# Antibody Fv variants against a halobacterial output domain-containing protein

The target is a halobacterial output domain-containing protein from Haloarculaceae, possibly a single domain of it.

Target sequence: MHVSRAVATIRDDPVPGEEIDLVFETDPDADLESVVTHLEAAGATIDRHLQFDDLLATVRHEDVEAVCHVRGVDAVQTADAIGIHPDEAEEDFEPAEEG

Starting Fv, with heavy (HC) and light (LC) chains each numbered sequentially: VH: EVQLVQSGAEVKKPGASVKVSCKASGYTLTDFPYHWVRQAPGQGLEWIGGIRPSRGLTKYRQKFQGRVTMTADTSTSTVYMELSSLRSEDTAVYYCARLAHIIPGRLLLETLNVWGQGTLVTVSS VL: DVQVTQSPSSLSASVGDRVTITCRSSQSLLTEYGYNPLSWYLHKPGKAPQLLIYEASFRASGVPDRFSGSGSGTDFTLTISSLQPEDFATYYCMQILVDPLTFGQGTKVEIK

Modelled complex:
């Protein structure tokens, strides 16, 4: 499993009582339902299924180490690493003209 | 500026291959998945497949399986779509699009929000 | 595969008209997490598709308030409350719940 720098920082120095939104990139050969079950057993709350069978989950900082050992997961990163604010799309939309 | 810039128009003979490039700028290529969509003359939009560059994972619409290959080159911030064994019905405008995860609060709402300008591929005998 | 079907295929309208386009999915798009991964696009010849609405009802940044999306499950609607000259285009819905990603056949909105 590849663990992003941001996730590794939280794993190595957790803040008790804090939560983080993580994205898990699942192994395409793994059974997705089994990966979900194992992530939940490790302390993740699955919030959404994403494209390419990525999983958005809420994880307490103290559980980040455990979720980094779940089999069938190829990579983990924070939701903030891939999420964009709605206003960032304004340059992509031009209702009257092409930009 | 966030944008996707595609390679120029191509004219091909039946049986040839075409490789269309899609260069990302203004952000890190590997943070997002990319999808390819085409529009043949007089037709609607058709999904071809997608790639997640961080892992090189690909998925293709069944009708293109065996004829399409999608790749990424992180050193040039570019994704590619190659379509082989071209037929006249492959004449279309080919678009790349970035899959965005949009945060209203802590949610990741998915959509294709950044599109390349399109690449016309003409297959003529 | 999930099929999405638009109605009507085309329509003629005047500036200022209210326009309604429907998109029907062959299976429910409502996820167990309460979201509908259905987007609406505006497409003009020679241009890239432009995102209007994502997740059934969220307006993309910079999209005018006259565009609104509604619906859940199998039935979705794009509404243009007062059609403007720049709105004459072909409109597509797209679902991203299940591979293959599928678009509606398109609705061409033409000037009357």
């Amino acid at each position: 499993m590849h663990v992003s720098r941001a996730v590794a920082t939280i794993r190595d120095d957790p803040v008790p009582g804090e939560e983080i939104d993580l994205v898990f990139e699942t192994d395409p050969d793994a059974d997705l339902e089994s990966v979900v079950t194992h992530l939940e057993a490790a302390g993740a709350t699955i919030d959404r299924h994403l494209q390419f069978d990525d999983l958005l989950a809420t994880v307490r900082h103290e559980d980040v180490e455990a979720v980094c050992h779940v089999r069938g997961v190829d990579a983990v990163q924070t939701a903030d690493a891939i999420g964009i604010h709605p206003d960032e799309a304004e340059e992509d939309f031009e209702p009257a003209e092409e930009g | 500026e966030v944008q996707l810039v595609q390679s120029g128009a191509e004219v091909k003979k039946p049986g040839a291959s075409v490789k269309v490039s899609c260069k990302a700028s203004g952000y890190t290529l590997t943070d997002f998945p990319y999808h390819w969509v085409r529009q043949a003359p007089g037709q609607g939009l058709e999904w071809i497949g997608g790639i997640r560059p961080s892992r090189g994972l690909t998925k293709y619409r069944q009708k293109f399986q065996g004829r399409v290959t999608m790749t990424a080159d992180t050193s040039t911030s570019t994704v590619y779509m190659e379509l082989s064994s071209l037929r006249s019905e492959d004449t279309a405008v080919y678009y790349c699009a970035r899959l965005a995860h949009i945060i209203p609060g802590r949610l990741l709402l998915e959509t294709l929000n950044v599109w390349g300008q399109g690449t016309l591929v003409t297959v003529s005998s | 595969d999930v099929q999405v079907t638009q109605s009507p295929s085309s329509l003629s309208a005047s500036v200022g008209d209210r326009v309604t386009i429907t998109c029907r999915s062959s299976q429910s798009l409502l996820t167990e997490y309460g979201y509908n991964p259905l987007s609406w696009y505006l497409h003009k010849p020679g241009k890239a598709p432009q995102l209007l609405i994502y997740e059934a009802s969220f307006r993309a940044s910079g999209v005018p308030d006259r565009f609104s999306g509604s619906g859940s499950g199998t039935d979705f609607t794009l509404t243009i409350s007062s059609l403007q000259p720049e709105d004459f285009a072909t409109y597509y819905c797209m679902q991203i719940l299940v591979d293959p990603l599928t678009f509606g056949q398109g609705t061409k909105v033409e000037i009357k």

All structures and binding effects are computational predictions, not experimental measurements.

## 1. HC N113->D

In the HC N113->D variant, the predicted interaction with the target is strengthened. This CDR-H3 asparagine grazes target I84 and D92, whereas aspartate grazes only I84. Elsewhere, HC I103 gains packing against target A79. The benefit may be indirect, since the new carboxylate has no evident partner. The variant becomes the parent.

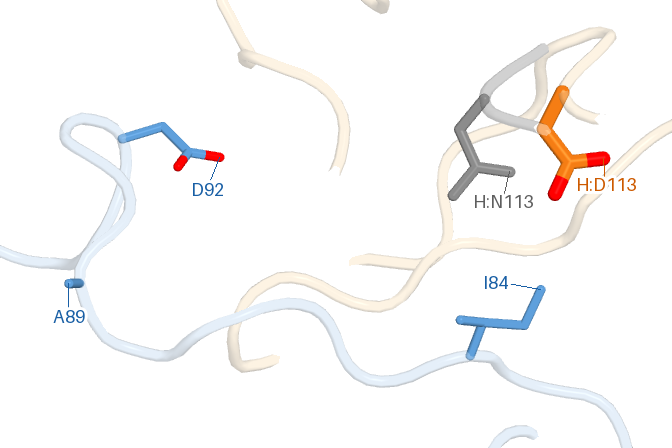
HC N113->D, with the old side chain in gray, the new one in orange and target I84, A89 and D92 in blue. Throughout, dashed lines are the polar contacts of just the one model drawn; the text goes by what most predictions agree on, which may be fewer bonds.

## 2. HC R55->T

In a word, the prediction for HC R55->T is worse. The CDR-H2 arginine forms salt bridges with target E25 and D74 and rests against D74. Threonine, short and neutral, hardly reaches either. HC H35 gains packing against target F52, but this apparently cannot offset the lost charge pairing. The parent is retained.

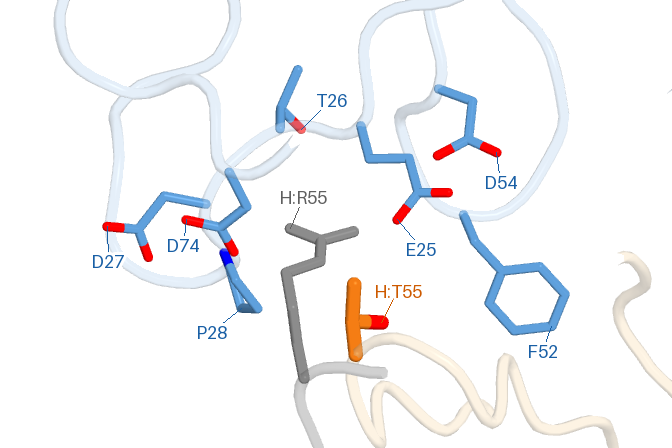
HC R55->T, with target residues including E25, D54 and D74.

## 3. HC G50->L

The HC G50->L variant is expected to bind far less tightly than the parent. This CDR-H2 glycine lies just within reach of target F52. The variant cannot be placed reliably on the target, so its contacts are unknown. A bulky side chain plausibly takes up space that the F52 ring needs. Glycine stays.

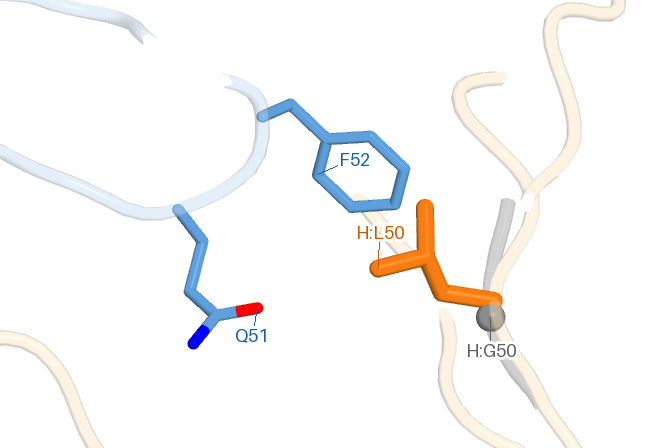
HC G50->L, overlaid on the parent's pose beside target Q51 and F52.

## 4. LC Y35->D

For LC Y35->D, computed affinity is lower than the parent's. The CDR-L1 tyrosine lies against target R48, and aspartate substitutes a salt bridge to the same residue. Packing is lost between LC Y33 and target D47 and between HC I103 and target H85, while HC I102 moves from target P86 to I84. An aromatic face seems to serve this arginine better than a countercharge does, and the replacement is dropped.

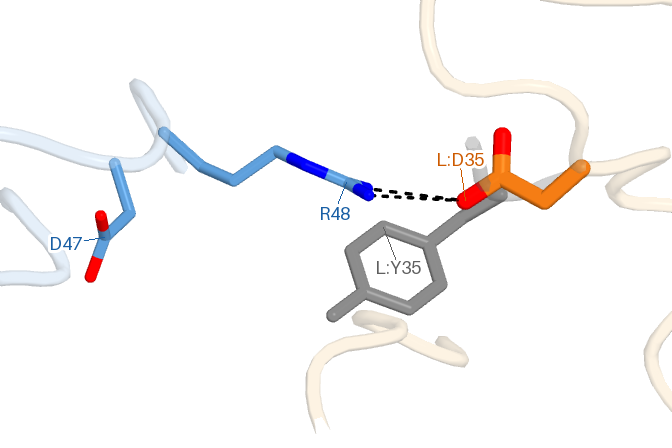
LC Y35->D, with target D47 and R48.

## 5. LC Y54->H

The LC Y54->H replacement seems to hurt modelled binding. This framework tyrosine only brushes target P86, and histidine makes no persistent contact. The pose shifts, and HC I102 loses its packing against target P86. Tyrosine may therefore matter more for positioning than for direct contact. The parent is unchanged.

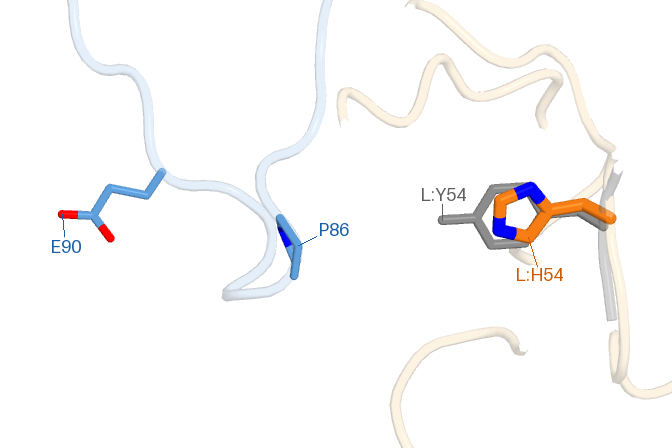
LC Y54->H, with target P86 and E90.

## 6. HC L108->I

In the HC L108->I variant, the predicted interaction is weakened. The CDR-H3 leucine covers a hydrophobic patch formed by target L50, L56 and A79. Isoleucine keeps L50 and L56 and shows a backbone hydrogen bond to target R48, but loses A79. Branching nearer the backbone probably fits the patch less well, despite similar hydrophobicity. Leucine is kept.

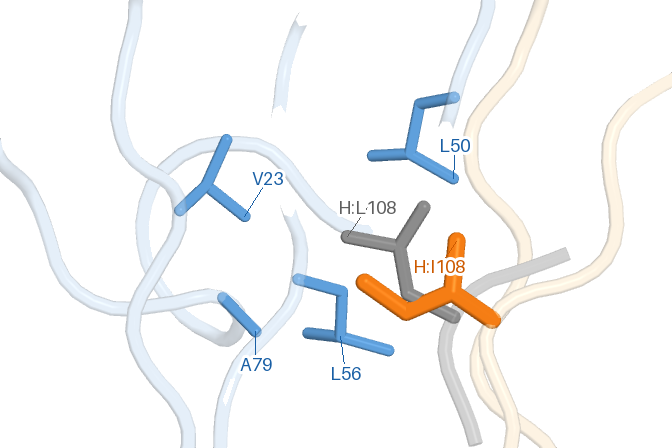
HC L108->I, with target V23, L50, L56 and A79.

## 7. HC G50->V

The computed result for HC G50->V is, in short, worse. Valine presses against target F52, which glycine only skims, but HC K59 loses its hydrogen bond to target Q51. Together with the larger penalty for leucine, this suggests crowding that grows with side-chain size. The parent stands.

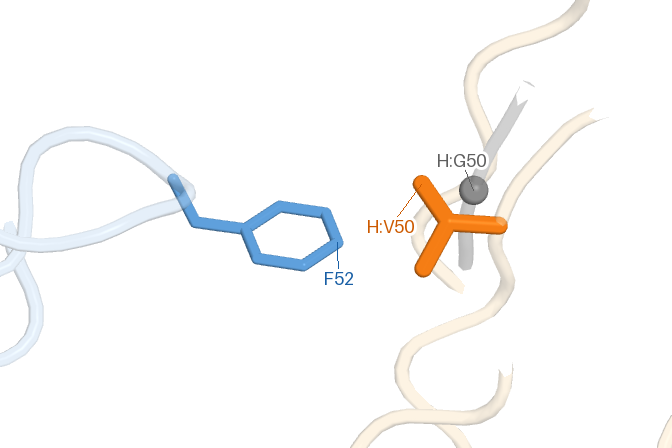
HC G50->V, with target F52.

## 8. LC Y54->T

The LC Y54->T variant is predicted to bind less tightly than the parent. Threonine gives up tyrosine's marginal contact with target P86, and the pose shifts again. A new hydrogen bond from LC Y35 to the backbone of target H49 evidently does not compensate. A hydroxyl on a small side chain seems no substitute for tyrosine, which is retained.

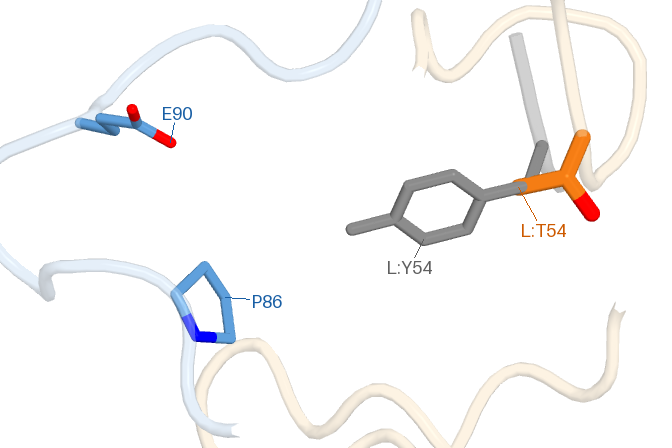
LC Y54->T, with target P86 and E90.

## 9. HC E110->R

For HC E110->R, predicted affinity is far lower than the parent's. The CDR-H3 glutamate sits against target L50 and Q51 and accepts a hydrogen bond from the Q51 backbone. No dependable binding geometry emerges with arginine. It is longer and its side chain cannot accept that bond, which may explain the loss even on an acidic target. The variant is discarded.

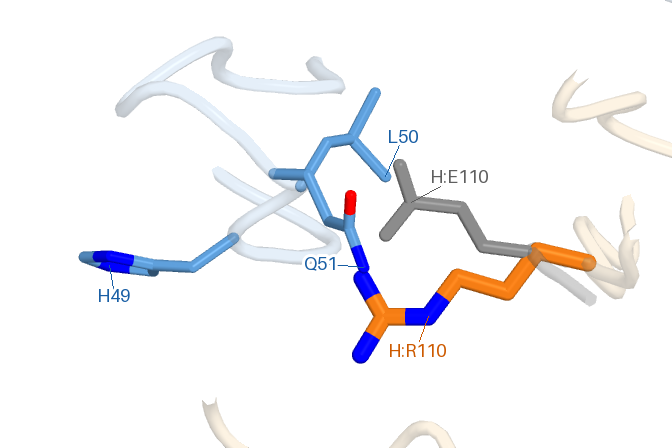
HC E110->R, with target H49, L50 and Q51.

## 10. LC F58->H

The LC F58->H replacement seems to make little difference to predicted binding. Neither phenylalanine nor histidine at this CDR-L2 position holds a lasting contact with the target, consistent with a site outside the interface. The parent keeps phenylalanine.

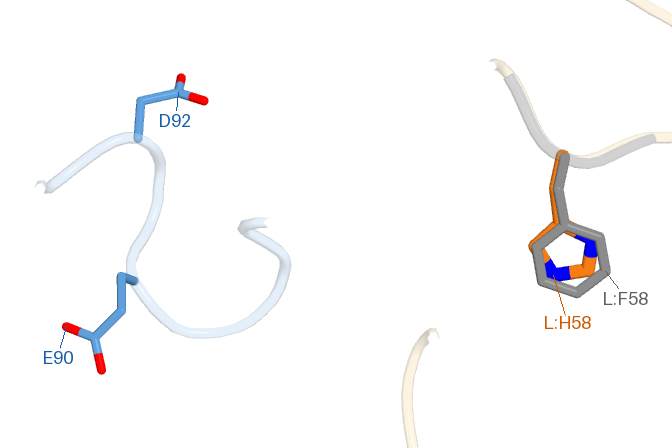
LC F58->H, with target E90 and D92.

## 11. HC R106->G

In the HC R106->G variant, the modelled interaction is essentially preserved. In the parent, this CDR-H3 arginine makes only glancing contact with target D21 and T58. Glycine still grazes D21, while HC I103 loses its packing against target A79. The arginine side chain appears to contribute little here, but the replacement offers no gain and is not adopted.

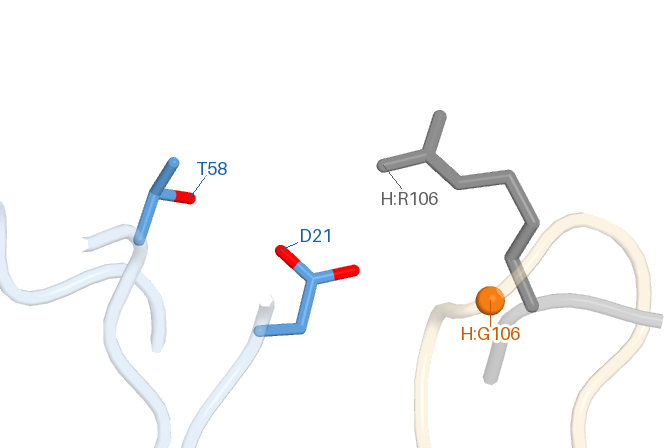
HC R106->G, with target D21 and T58.

## 12. LC Y54->W

Put briefly, LC Y54->W is predicted to be worse. Tryptophan does not keep the light contact with target P86, and the pose moves. HC L57, HC I103 and LC Y35 lose their packing against target F52, A79 and R48, respectively. Both smaller and larger residues thus disturb the pose, suggesting that tyrosine's particular shape supports the binding loops. Tyrosine remains.

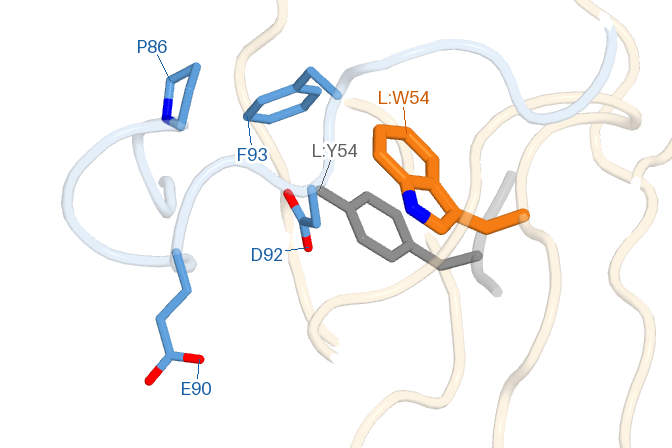
LC Y54->W, with target P86, E90, D92 and F93.

## 13. HC I102->T

The HC I102->T replacement appears to hurt computed binding. The CDR-H3 isoleucine rests on target P86, whereas threonine merely skims I84. HC I103 gains contact with target D80, but HC R55 loses its salt bridge to target D74. The smaller, more polar side chain is probably a poorer partner for the proline ring. The parent is retained.

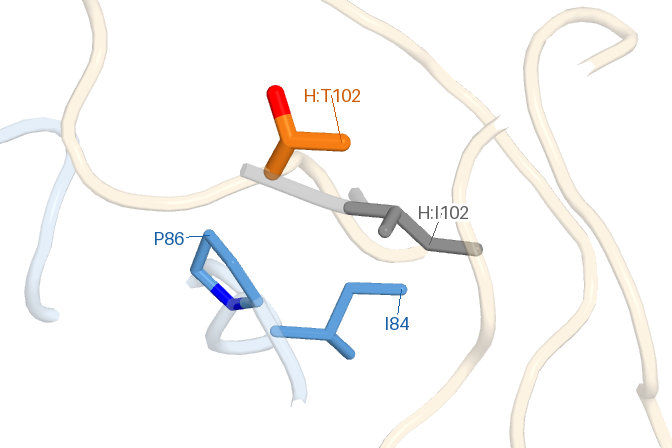
HC I102->T, with target I84 and P86.

## 14. HC P104->E

In the HC P104->E variant, the predicted interaction is strengthened. Proline and glutamate both make only slight contact with target P86, but their CDR-H3 neighbours rearrange. HC H101 takes over target L50 from HC L108, HC I102 reaches target A89, and HC I103 exchanges target A79 for I84. Removing proline's backbone constraint may let the loop settle more closely. This variant becomes the parent.

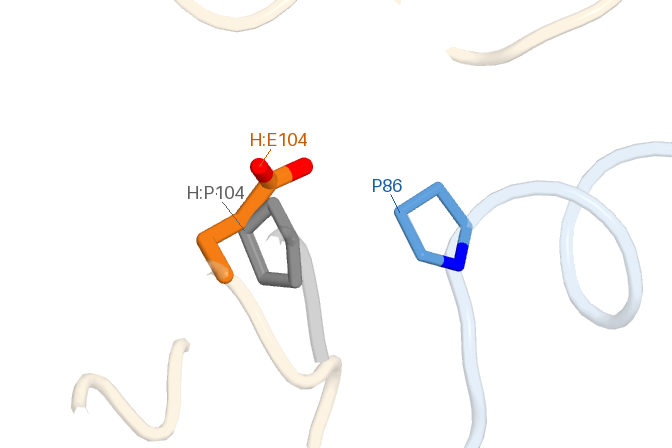
HC P104->E beside target P86, with the earlier binder overlaid on the variant's pose.

## 15. HC L107->K

The HC L107->K variant is expected to bind more tightly than the parent. Neither residue at this CDR-H3 position engages the target consistently, so contacts do not explain the result. Long-range attraction between lysine and the acidic target is one possibility. The replacement is carried forward.

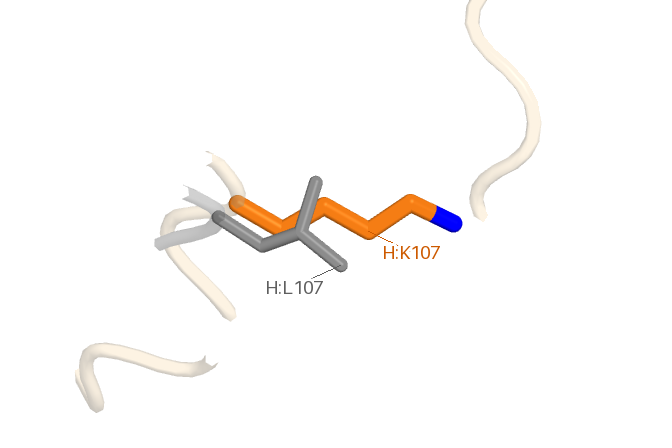
HC L107->K, with no target residue near enough to be drawn.

## 16. HC H101->P

For HC H101->P, computed affinity is similar to the parent's. The CDR-H3 histidine lies against target L50 and I82, while proline meets G83, and both form a main-chain hydrogen bond with target I84. HC I102 and HC I103 lose packing against target I84, as does HC L108 against target I82. In exchange, HC R55 hydrogen-bonds to the target T26 backbone, HC I103 meets target A79, and LC Y33 meets target T45. These shifts apparently cancel, and histidine is kept.

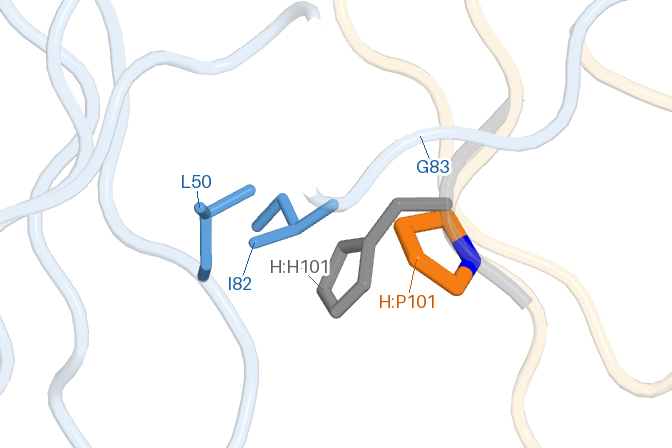
HC H101->P, with target L50, I82 and G83.

## Final design and interface preferences

The best design is variant 15, carrying HC P104->E + HC L107->K + HC N113->D. It is predicted to bind far better than the starting Fv, and its interface is modelled with confidence.

Final sequence: VH: EVQLVQSGAEVKKPGASVKVSCKASGYTLTDFPYHWVRQAPGQGLEWIGGIRPSRGLTKYRQKFQGRVTMTADTSTSTVYMELSSLRSEDTAVYYCARLAHIIEGRKLLETLDVWGQGTLVTVSS VL: DVQVTQSPSSLSASVGDRVTITCRSSQSLLTEYGYNPLSWYLHKPGKAPQLLIYEASFRASGVPDRFSGSGSGTDFTLTISSLQPEDFATYYCMQILVDPLTFGQGTKVEIK

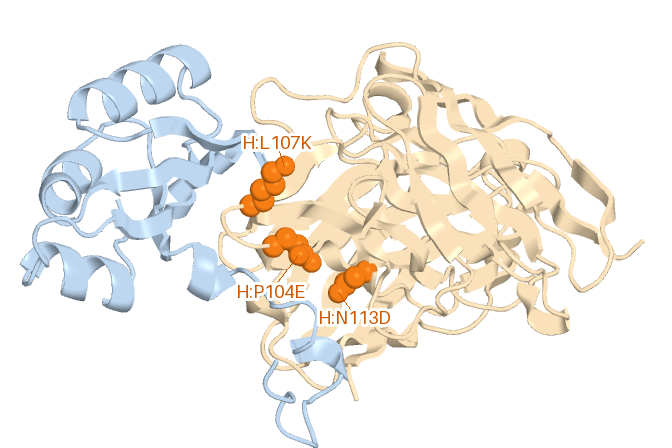
The final complex, with the target in pale blue, the binder in pale orange and the side chains from HC P104->E + HC L107->K + HC N113->D as orange spheres.

The predictions favor a CDR-H3 that pairs with the backbone of target I84 through HC positions 101 and 103, sets a hydrophobic HC I102 against target P86, and places leucine at HC 108 over the patch around target L56. Target Q51 and F52 are best served by a hydrogen-bond acceptor at HC E110 and the space left by HC G50. The acidic patch at target E25, D54 and D74 suits the long cationic side chains of HC R52 and HC R55, while target R48 suits the aromatic rings of LC Y33 and LC Y35.

The predicted gains lie at CDR-H3 positions with little or no direct contact: glutamate at HC 104, lysine at HC 107 and aspartate at HC 113. The predictions disfavor bulk at HC 50, charge reversal at HC 110, threonine at HC 55 or HC 102, isoleucine at HC 108, aspartate at LC 35, and every tested substitute for LC Y54.